Designing a minibinder against a bacterial S1 motif protein

The target is a bacterial S1 motif domain-containing protein, or possibly one domain of it. Its binding site combines a helical surface with the edge of a neighboring strand and the loop between them.

Target sequence: MKIDPEKIKDVIGKGGATIRQITEESGATVDIENDGKVTIAAVDKAQADMAKRMIEDLTAEPEIGRIYDGVVARVLDFGAFVTFMPGKDGLVHISQLQDQRVEKTSDVVSEGDQVRVKLLEIDRQGKVRLTMKPSELGE

Starting minibinder, 66 residues: MSERARRRIIRAVERVFEEARRNGAQILPIEFVPSERNPDILFMPTALAYPDGGIKRTYQPFRLSD

Computed backbone of the complex, before any changes:
Amino acid sequence: MKIDPEKIKDVIGKGGATIRQITEESGATVDIENDGKVTIAAVDKAQADMAKRMIEDLTAEPEIGRIYDGVVARVLDFGAFVTFMPGKDGLVHISQLQDQRVEKTSDVVSEGDQVRVKLLEIDRQGKVRLTMKPSELGE
Amino acid sequence: MSERARRRIIRAVERVFEEARRNGAQILPIEFVPSERNPDILFMPTALAYPDGGIKRTYQPFRLSD
């Protein structure tokens, strides 16, 4: 497989911790070349596919309109920050928590809650806007 | 550490040296790293630097009770 060379540091992680976790959990051996070529060796396809998915998730770009499984990182008066990808957070504005009016963010979510969010937009500064409205998630 | 795990680690080291010799690559320092989550897992991260400027990093887990 091939990844963006700029993403190699994200796959390896600080002190190699991320890539070691990938190899431990999958059981695969991973070769990474500085041009972004990644070779995965494993005893069976399931292990190789697991390692491939873990690396793809780390190198994936956020997609507008996509629904993610996220975790509430912070609850604020104007909304909630949700971690929707490893190392990536977005804002669910208080108006985006439900289809109906919400008085307080804390009435709907708490820190650590697992939530489904749809990516609405990414602004020029890289700030991510999310929604939890059931009507937007097709619920 | 089991005899099977020891043989696998030795073979992995031998492969690194053989590849380096065959390709004229330089082996960067090898460090064995135990897993923090599972004391039965040992890592051997390796890096080979090739004359054309390529660098190949290999991450392989070893189960010590294997």

In the starting model, the binder's third strand runs alongside the target's strand, forming backbone hydrogen bonds with target Val30, Ile32 and Asn34. Side chains from its first two strands and their connecting loop face the helix around target Arg20 and Glu24.

All structures and changes in binding described here are computed, not measured in a laboratory. Each trial mutates the template, meaning the best design so far, and is compared with it. Target residues are always labelled as such; all others belong to the binder.

Trial 1. What happens on mutating Arg37 to Tyr, in the loop between the first two strands? Prediction: the mutation destabilizes the complex. Arg37 forms a salt bridge with target Glu25, whereas the tyrosine variant cannot be placed reliably on the target. A bulky ring may suit this polar spot less well than a flexible, charged chain. Arg37 stays.

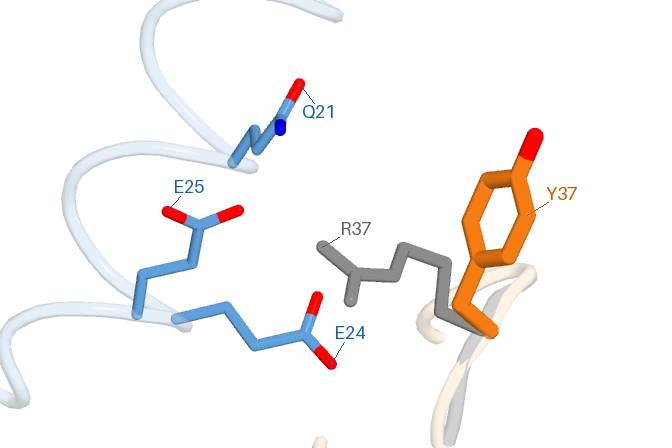
Arg37 to Tyr, overlaid on the template's pose near target Gln21, Glu24 and Glu25, with the old side chain gray, the new one orange and target residues blue. These views use one predicted model apiece and draw its polar contacts as dashes; the discussion ignores those that don't recur across predictions.

Trial 2. What about Phe43 to His, exchanging one ring for another on the second strand? Prediction: the complex is stabilized. Phenylalanine rests against target Arg20 and Glu24; histidine keeps that packing and adds a hydrogen bond to the glutamate. A polar ring plausibly makes a better neighbor for these charged side chains. His43 enters the template.

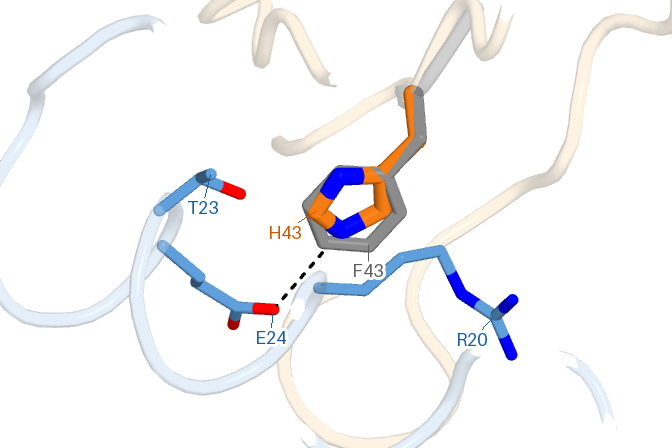
Phe43 to His, beside target Arg20, Thr23 and Glu24.

Trial 3. Farther along that strand, what should we expect from Pro45 to Glu? Prediction: it stabilizes the complex. Proline has no lasting contact with the target, while glutamate forms a salt bridge with target Arg20. Elsewhere, Pro61 picks up packing against target Gly27 and Ala28. Pairing opposite charges is the likely benefit, and Glu45 is carried forward.

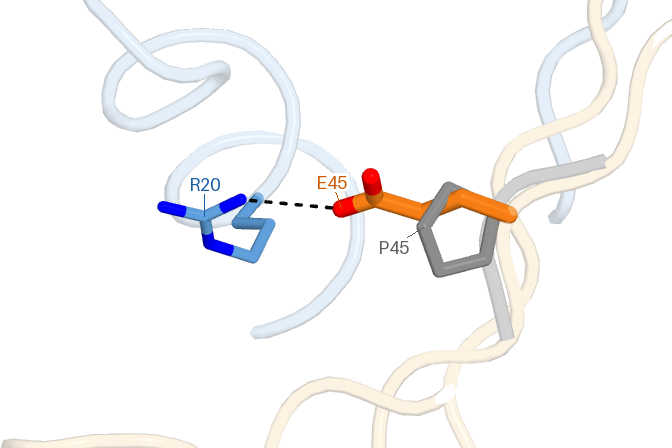
Pro45 to Glu, with target Arg20.

Trial 4. How does the complex respond to Asn23 to His, in the binder's helix? Prediction: its stability is essentially unchanged. Neither residue makes a sustained contact with the target, so the new ring presumably has nothing to act on. The template keeps Asn23.

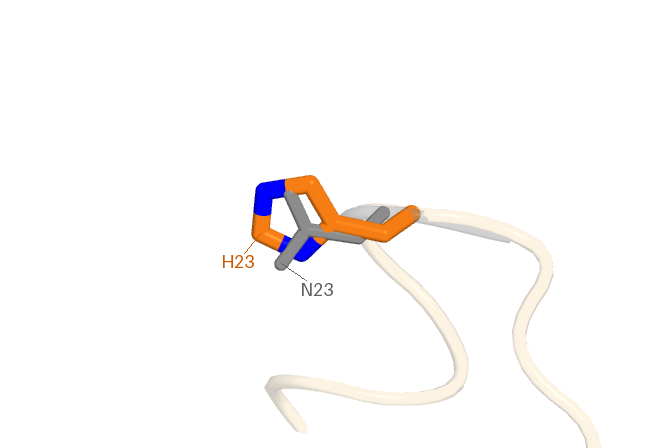
Asn23 to His, with no target residue close enough to draw.

Trial 5. Suppose we change Glu45 to Tyr on the second strand: what follows? Prediction: the complex is strongly destabilized. Tyrosine cannot supply the negative charge that pairs with target Arg20, and the variant has no dependable binding arrangement. An aromatic ring can stack against arginine, but that is apparently no substitute here. Glu45 remains.

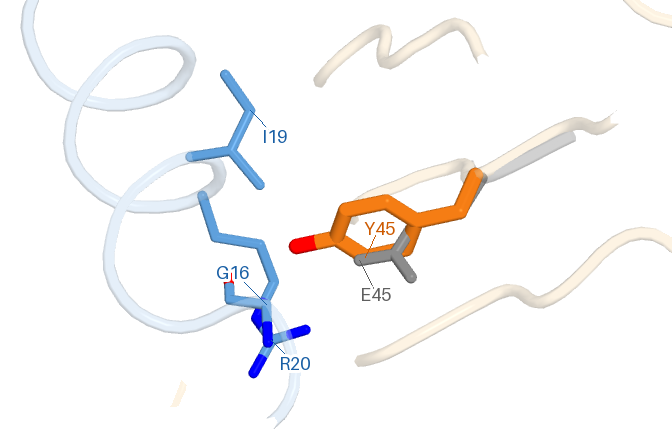
Glu45 to Tyr, overlaid on the template's pose near target Gly16, Ile19 and Arg20.

Trial 6. What comes of Asp66 to Ala, at the very end of the chain? Prediction: stability stays about the same. This mutation removes a negative charge, but neither aspartate nor alanine engages the target steadily. Where a charge sits seems to matter more than its mere presence. The mutation is not kept.

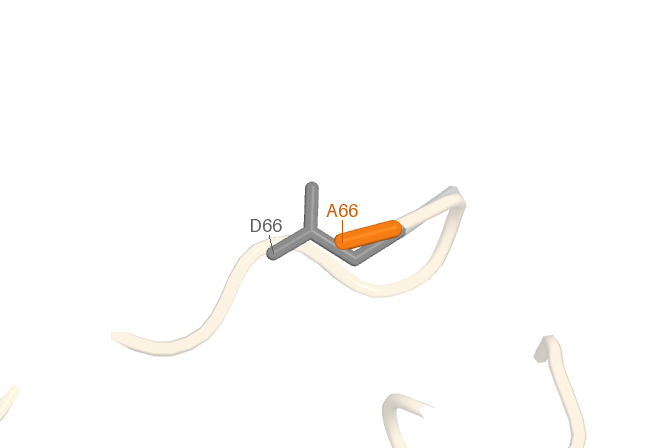
Asp66 to Ala, with no target residue within drawing range.

Trial 7. On the third strand, what is the effect of Gln60 to Gly? Prediction: it greatly destabilizes the complex. Glutamine lies against target Thr29, and glycine loses that contact. The binder also shifts, giving up a hydrogen bond between Ile55 and target Asn34, along with Pro61's packing against target Ala28. Glycine has no side chain and makes the backbone flexible, so it may loosen the pairing strand. Gln60 is retained.

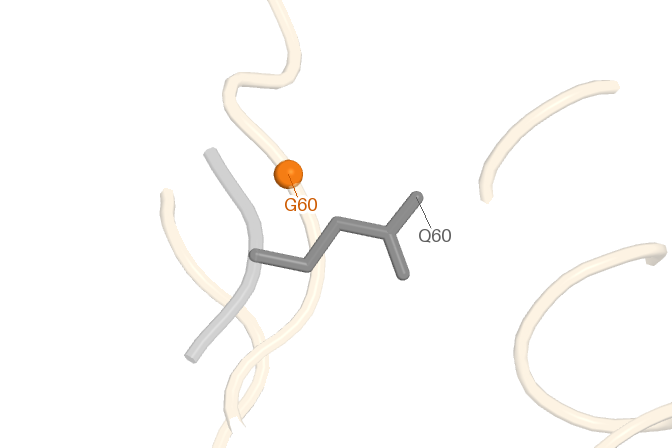
Gln60 to Gly, with the old binder laid onto the new pose and no target residue near enough to draw.

Trial 8. What if we combine Asn38 to Arg, Ile55 to Leu, Arg57 to Lys and Pro61 to Val? Prediction: together they sharply destabilize the complex. In the template, loop residue Asn38 only grazes target Glu24. On the third strand, Ile55 and Arg57 pair through their backbones with target Asn34 and Ile32, and Pro61 nestles against target Thr23, Gly27 and Ala28. The variant's placement is uncertain, and no single mutation can be blamed. All are discarded.

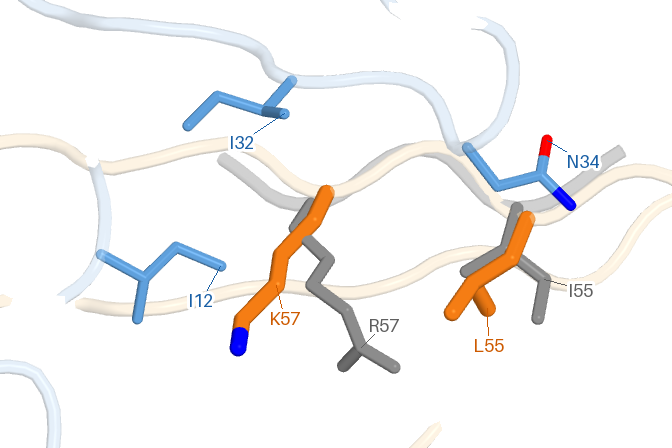
Ile55 to Leu and Arg57 to Lys, overlaid on the template's pose near target Ile12, Ile32 and Asn34.

Trial 9. Which way does Tyr59 to Phe, on the third strand, move things? Prediction: there is no appreciable change in stability. Both rings pack against target Ile12, Ile19 and Ile32, and the backbone hydrogen bond to target Val30 persists. This hydrophobic patch appears to have little use for the hydroxyl. Tyr59 stays.

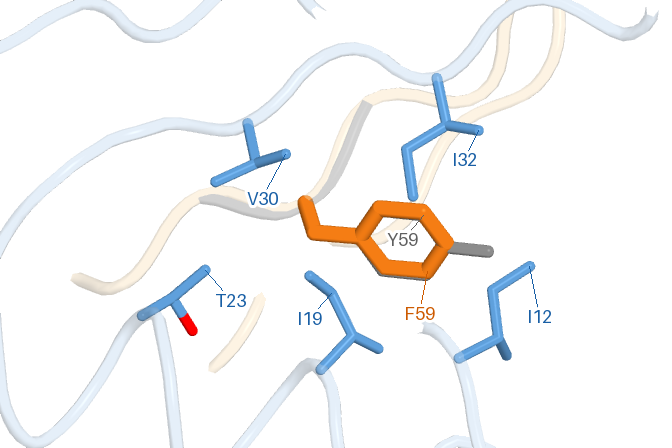
Tyr59 to Phe, among target Ile12, Ile19, Thr23, Val30 and Ile32.

Trial 10. Two positions along, how does Pro61 to Asp fare? Prediction: the complex becomes far less stable. Proline fits against target Thr23, Gly27 and Ala28, where the helix gives way to a loop; with aspartate, no convincing docked structure emerges. These small, uncharged target residues probably suit a compact nonpolar ring better than a carboxylate that would have to shed water. The template keeps Pro61.

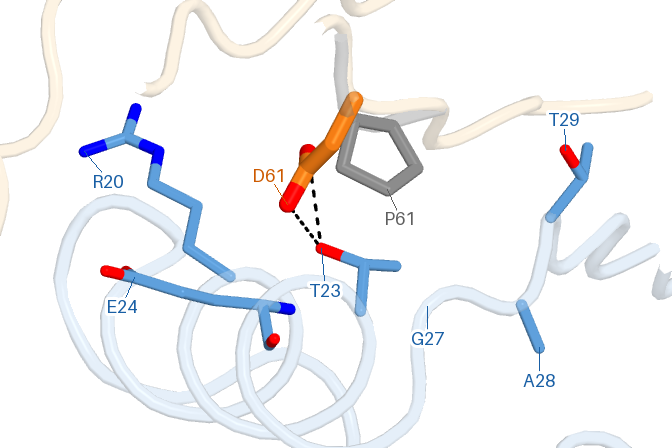
Pro61 to Asp, with nearby target residues including Thr23, Gly27 and Ala28.

Trial 11. Take Val33 to Thr, Arg37 to Gly, Gln60 to Phe and Pro61 to Leu together: what results? Prediction: a large destabilization. In the template, Val33 touches target Arg20, Arg37 pairs with target Glu25, Gln60 meets target Thr29, and Pro61 sits against the target's loop. The variant's own contacts cannot be read with confidence. Losing proline may contribute, as trial 10 suggests, but the effects cannot be separated. None is adopted.

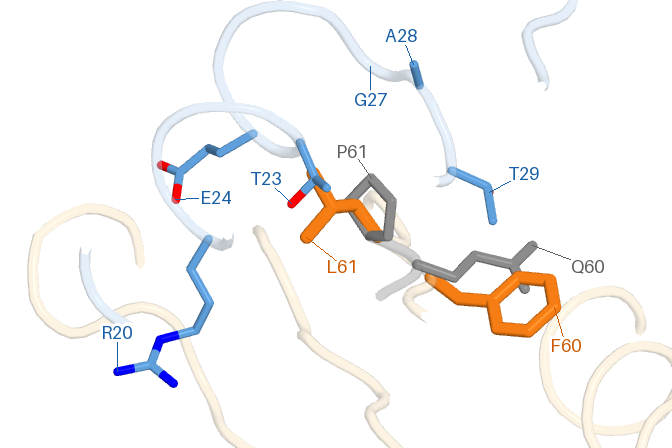
Pro61 to Leu and Gln60 to Phe, overlaid on the template's pose near target Thr23, Gly27, Ala28 and Thr29.

Trial 12. Back in the binder's loop, what does Arg37 to Lys do? Prediction: the complex is about as stable as before. Lysine keeps the positive charge but holds no steady contact, so the salt bridge to target Glu25 disappears at little apparent cost. Tyrosine's penalty in trial 1 may therefore reflect its shape or lack of charge more than that particular bridge. The template is unchanged.

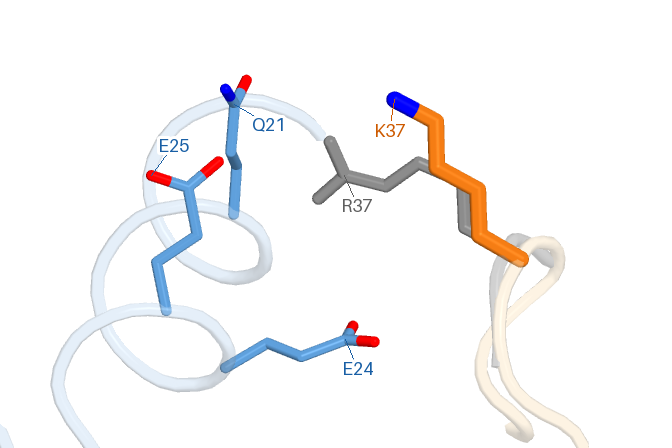
Arg37 to Lys, near target Gln21, Glu24 and Glu25.

Trial 13. What is the joint effect of Asn23 to His, Pro29 to Ser, Ala49 to Leu and Gln60 to Arg? Prediction: the set stabilizes the complex. Positions 23, 29 and 49, in the helix and the first and second strands, have no persistent target contact before or after. Arg60 leans on target Thr29 just as glutamine does. Meanwhile, Gly53 loses a backbone hydrogen bond to target Asn34, and Pro61 loses touch with target Ala28. The contacts do not explain the gain, and only His23 has been tried alone, with little effect. All four mutations join the template.

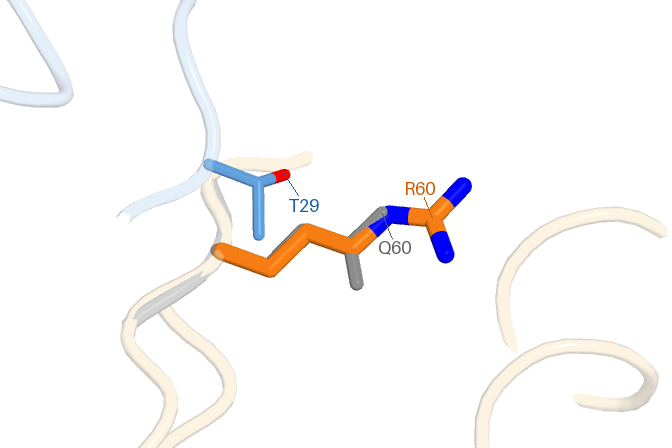
Gln60 to Arg, beside target Thr29.

Trial 14. Where do Val33 to Gln, Arg37 to Ala, His43 to Asn and Lys56 to Glu take us? Prediction: they severely destabilize the complex. In the current template, Val33 packs against target Arg20, Arg37 against target Gln21, His43 against target Arg20 and Glu24, and Lys56 against target Asp31 and Glu33. Glu56 could be repelled by that acidic pair, but with several mutations and no trustworthy placement, this is only a hypothesis. The set is dropped.

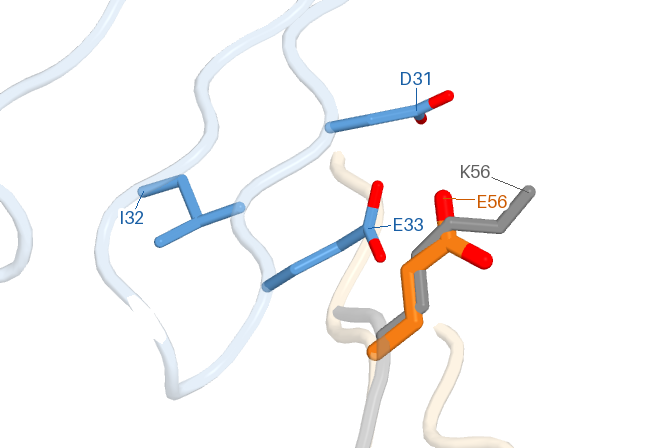
Lys56 to Glu, overlaid on the template's pose near target Asp31, Ile32 and Glu33.

Trial 15. What would you expect of Glu45 to Ser, a small polar residue on the second strand? Prediction: stability falls steeply. Serine is short and uncharged, so it cannot reproduce the salt bridge to target Arg20, and the binder's position becomes uncertain. Since large tyrosine and small serine both fare badly, charge looks more important here than size. Glu45 stays.

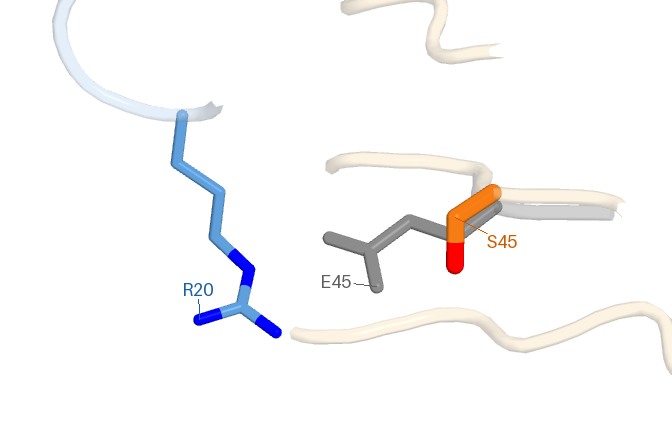
Glu45 to Ser, overlaid on the template's pose beside target Arg20.

Trial 16. How does Tyr59 to Phe behave in the updated template? Prediction: it again neither stabilizes nor destabilizes the complex noticeably. Phenylalanine preserves the packing against target Ile12, Ile19 and Ile32 and the backbone pairing with target Val30. The hydroxyl thus seems dispensable in both backgrounds, though Tyr59 remains in the template.

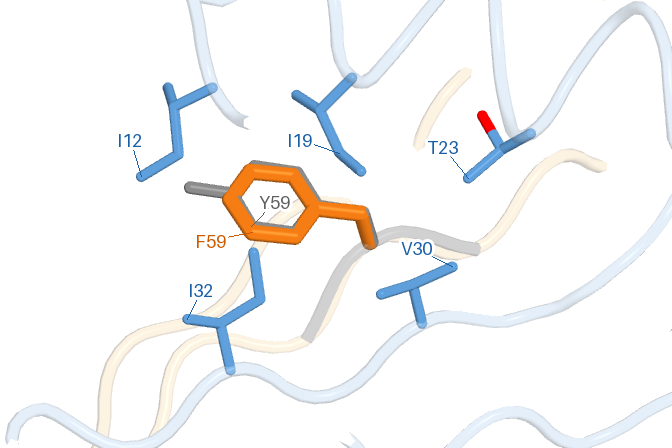
Tyr59 to Phe, surrounded by target Ile12, Ile19, Thr23, Val30 and Ile32.

Trial 17. What happens with Asn38 to Trp, His43 to Gln, Glu45 to Gln and Lys56 to Arg? Prediction: the combination heavily destabilizes the complex. In the template, Asn38 brushes target Glu24, His43 rests on target Arg20 and Glu24, Glu45 pairs with target Arg20, and Lys56 lies across target Asp31 and Glu33. The variant finds no well-defined position. Neutralizing Glu45 is a plausible cause, given trials 5 and 15, but the other mutations may contribute. The template stands.

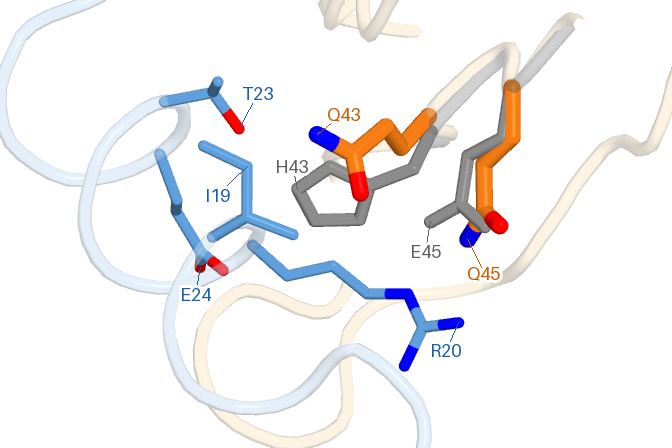
His43 to Gln and Glu45 to Gln, overlaid on the template's pose near target Ile19, Arg20, Thr23 and Glu24.

The best design is the template from trial 13, which is predicted to form a far more stable complex than the starting binder. It carries Asn23 to His, Pro29 to Ser, Phe43 to His, Pro45 to Glu, Ala49 to Leu and Gln60 to Arg, and its interface is modelled with confidence.

Final sequence: MSERARRRIIRAVERVFEEARRHGAQILSIEFVPSERNPDILHMETALLYPDGGIKRTYRPFRLSD

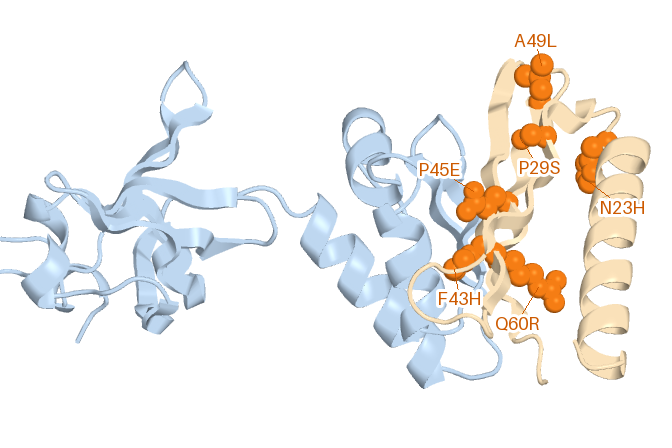
The whole final complex, with the target pale blue, the binder pale orange and side chains that differ from the start as orange spheres.

So what does this target want from a binder? Along its strand edge, the predictions favor a partner strand whose positions 55, 57 and 59 pair through the backbone with target Asn34, Ile32 and Val30. Position 59 suits an aromatic ring, Tyr or Phe, against the target's isoleucines. Position 60 suits a long side chain, Gln or Arg, over target Thr29, and position 61 favors proline beside target Thr23 and Gly27. Lys56 and Thr58 also meet target Asp31, though neither is tested alone.

Against the helix, the predictions favor glutamate at 45 to pair with target Arg20, and histidine over phenylalanine at 43. His43 still packs against target Arg20 and Glu24 in the final model, but its hydrogen bond is no longer seen, so that bond may not be the whole explanation. Val33, Ser35 and Ile41 complete this face, and position 37 accepts either Arg or Lys.

The changes to avoid, on these predictions, are removing the charge at 45 and introducing glycine at 60, aspartate at 61 or tyrosine at 37.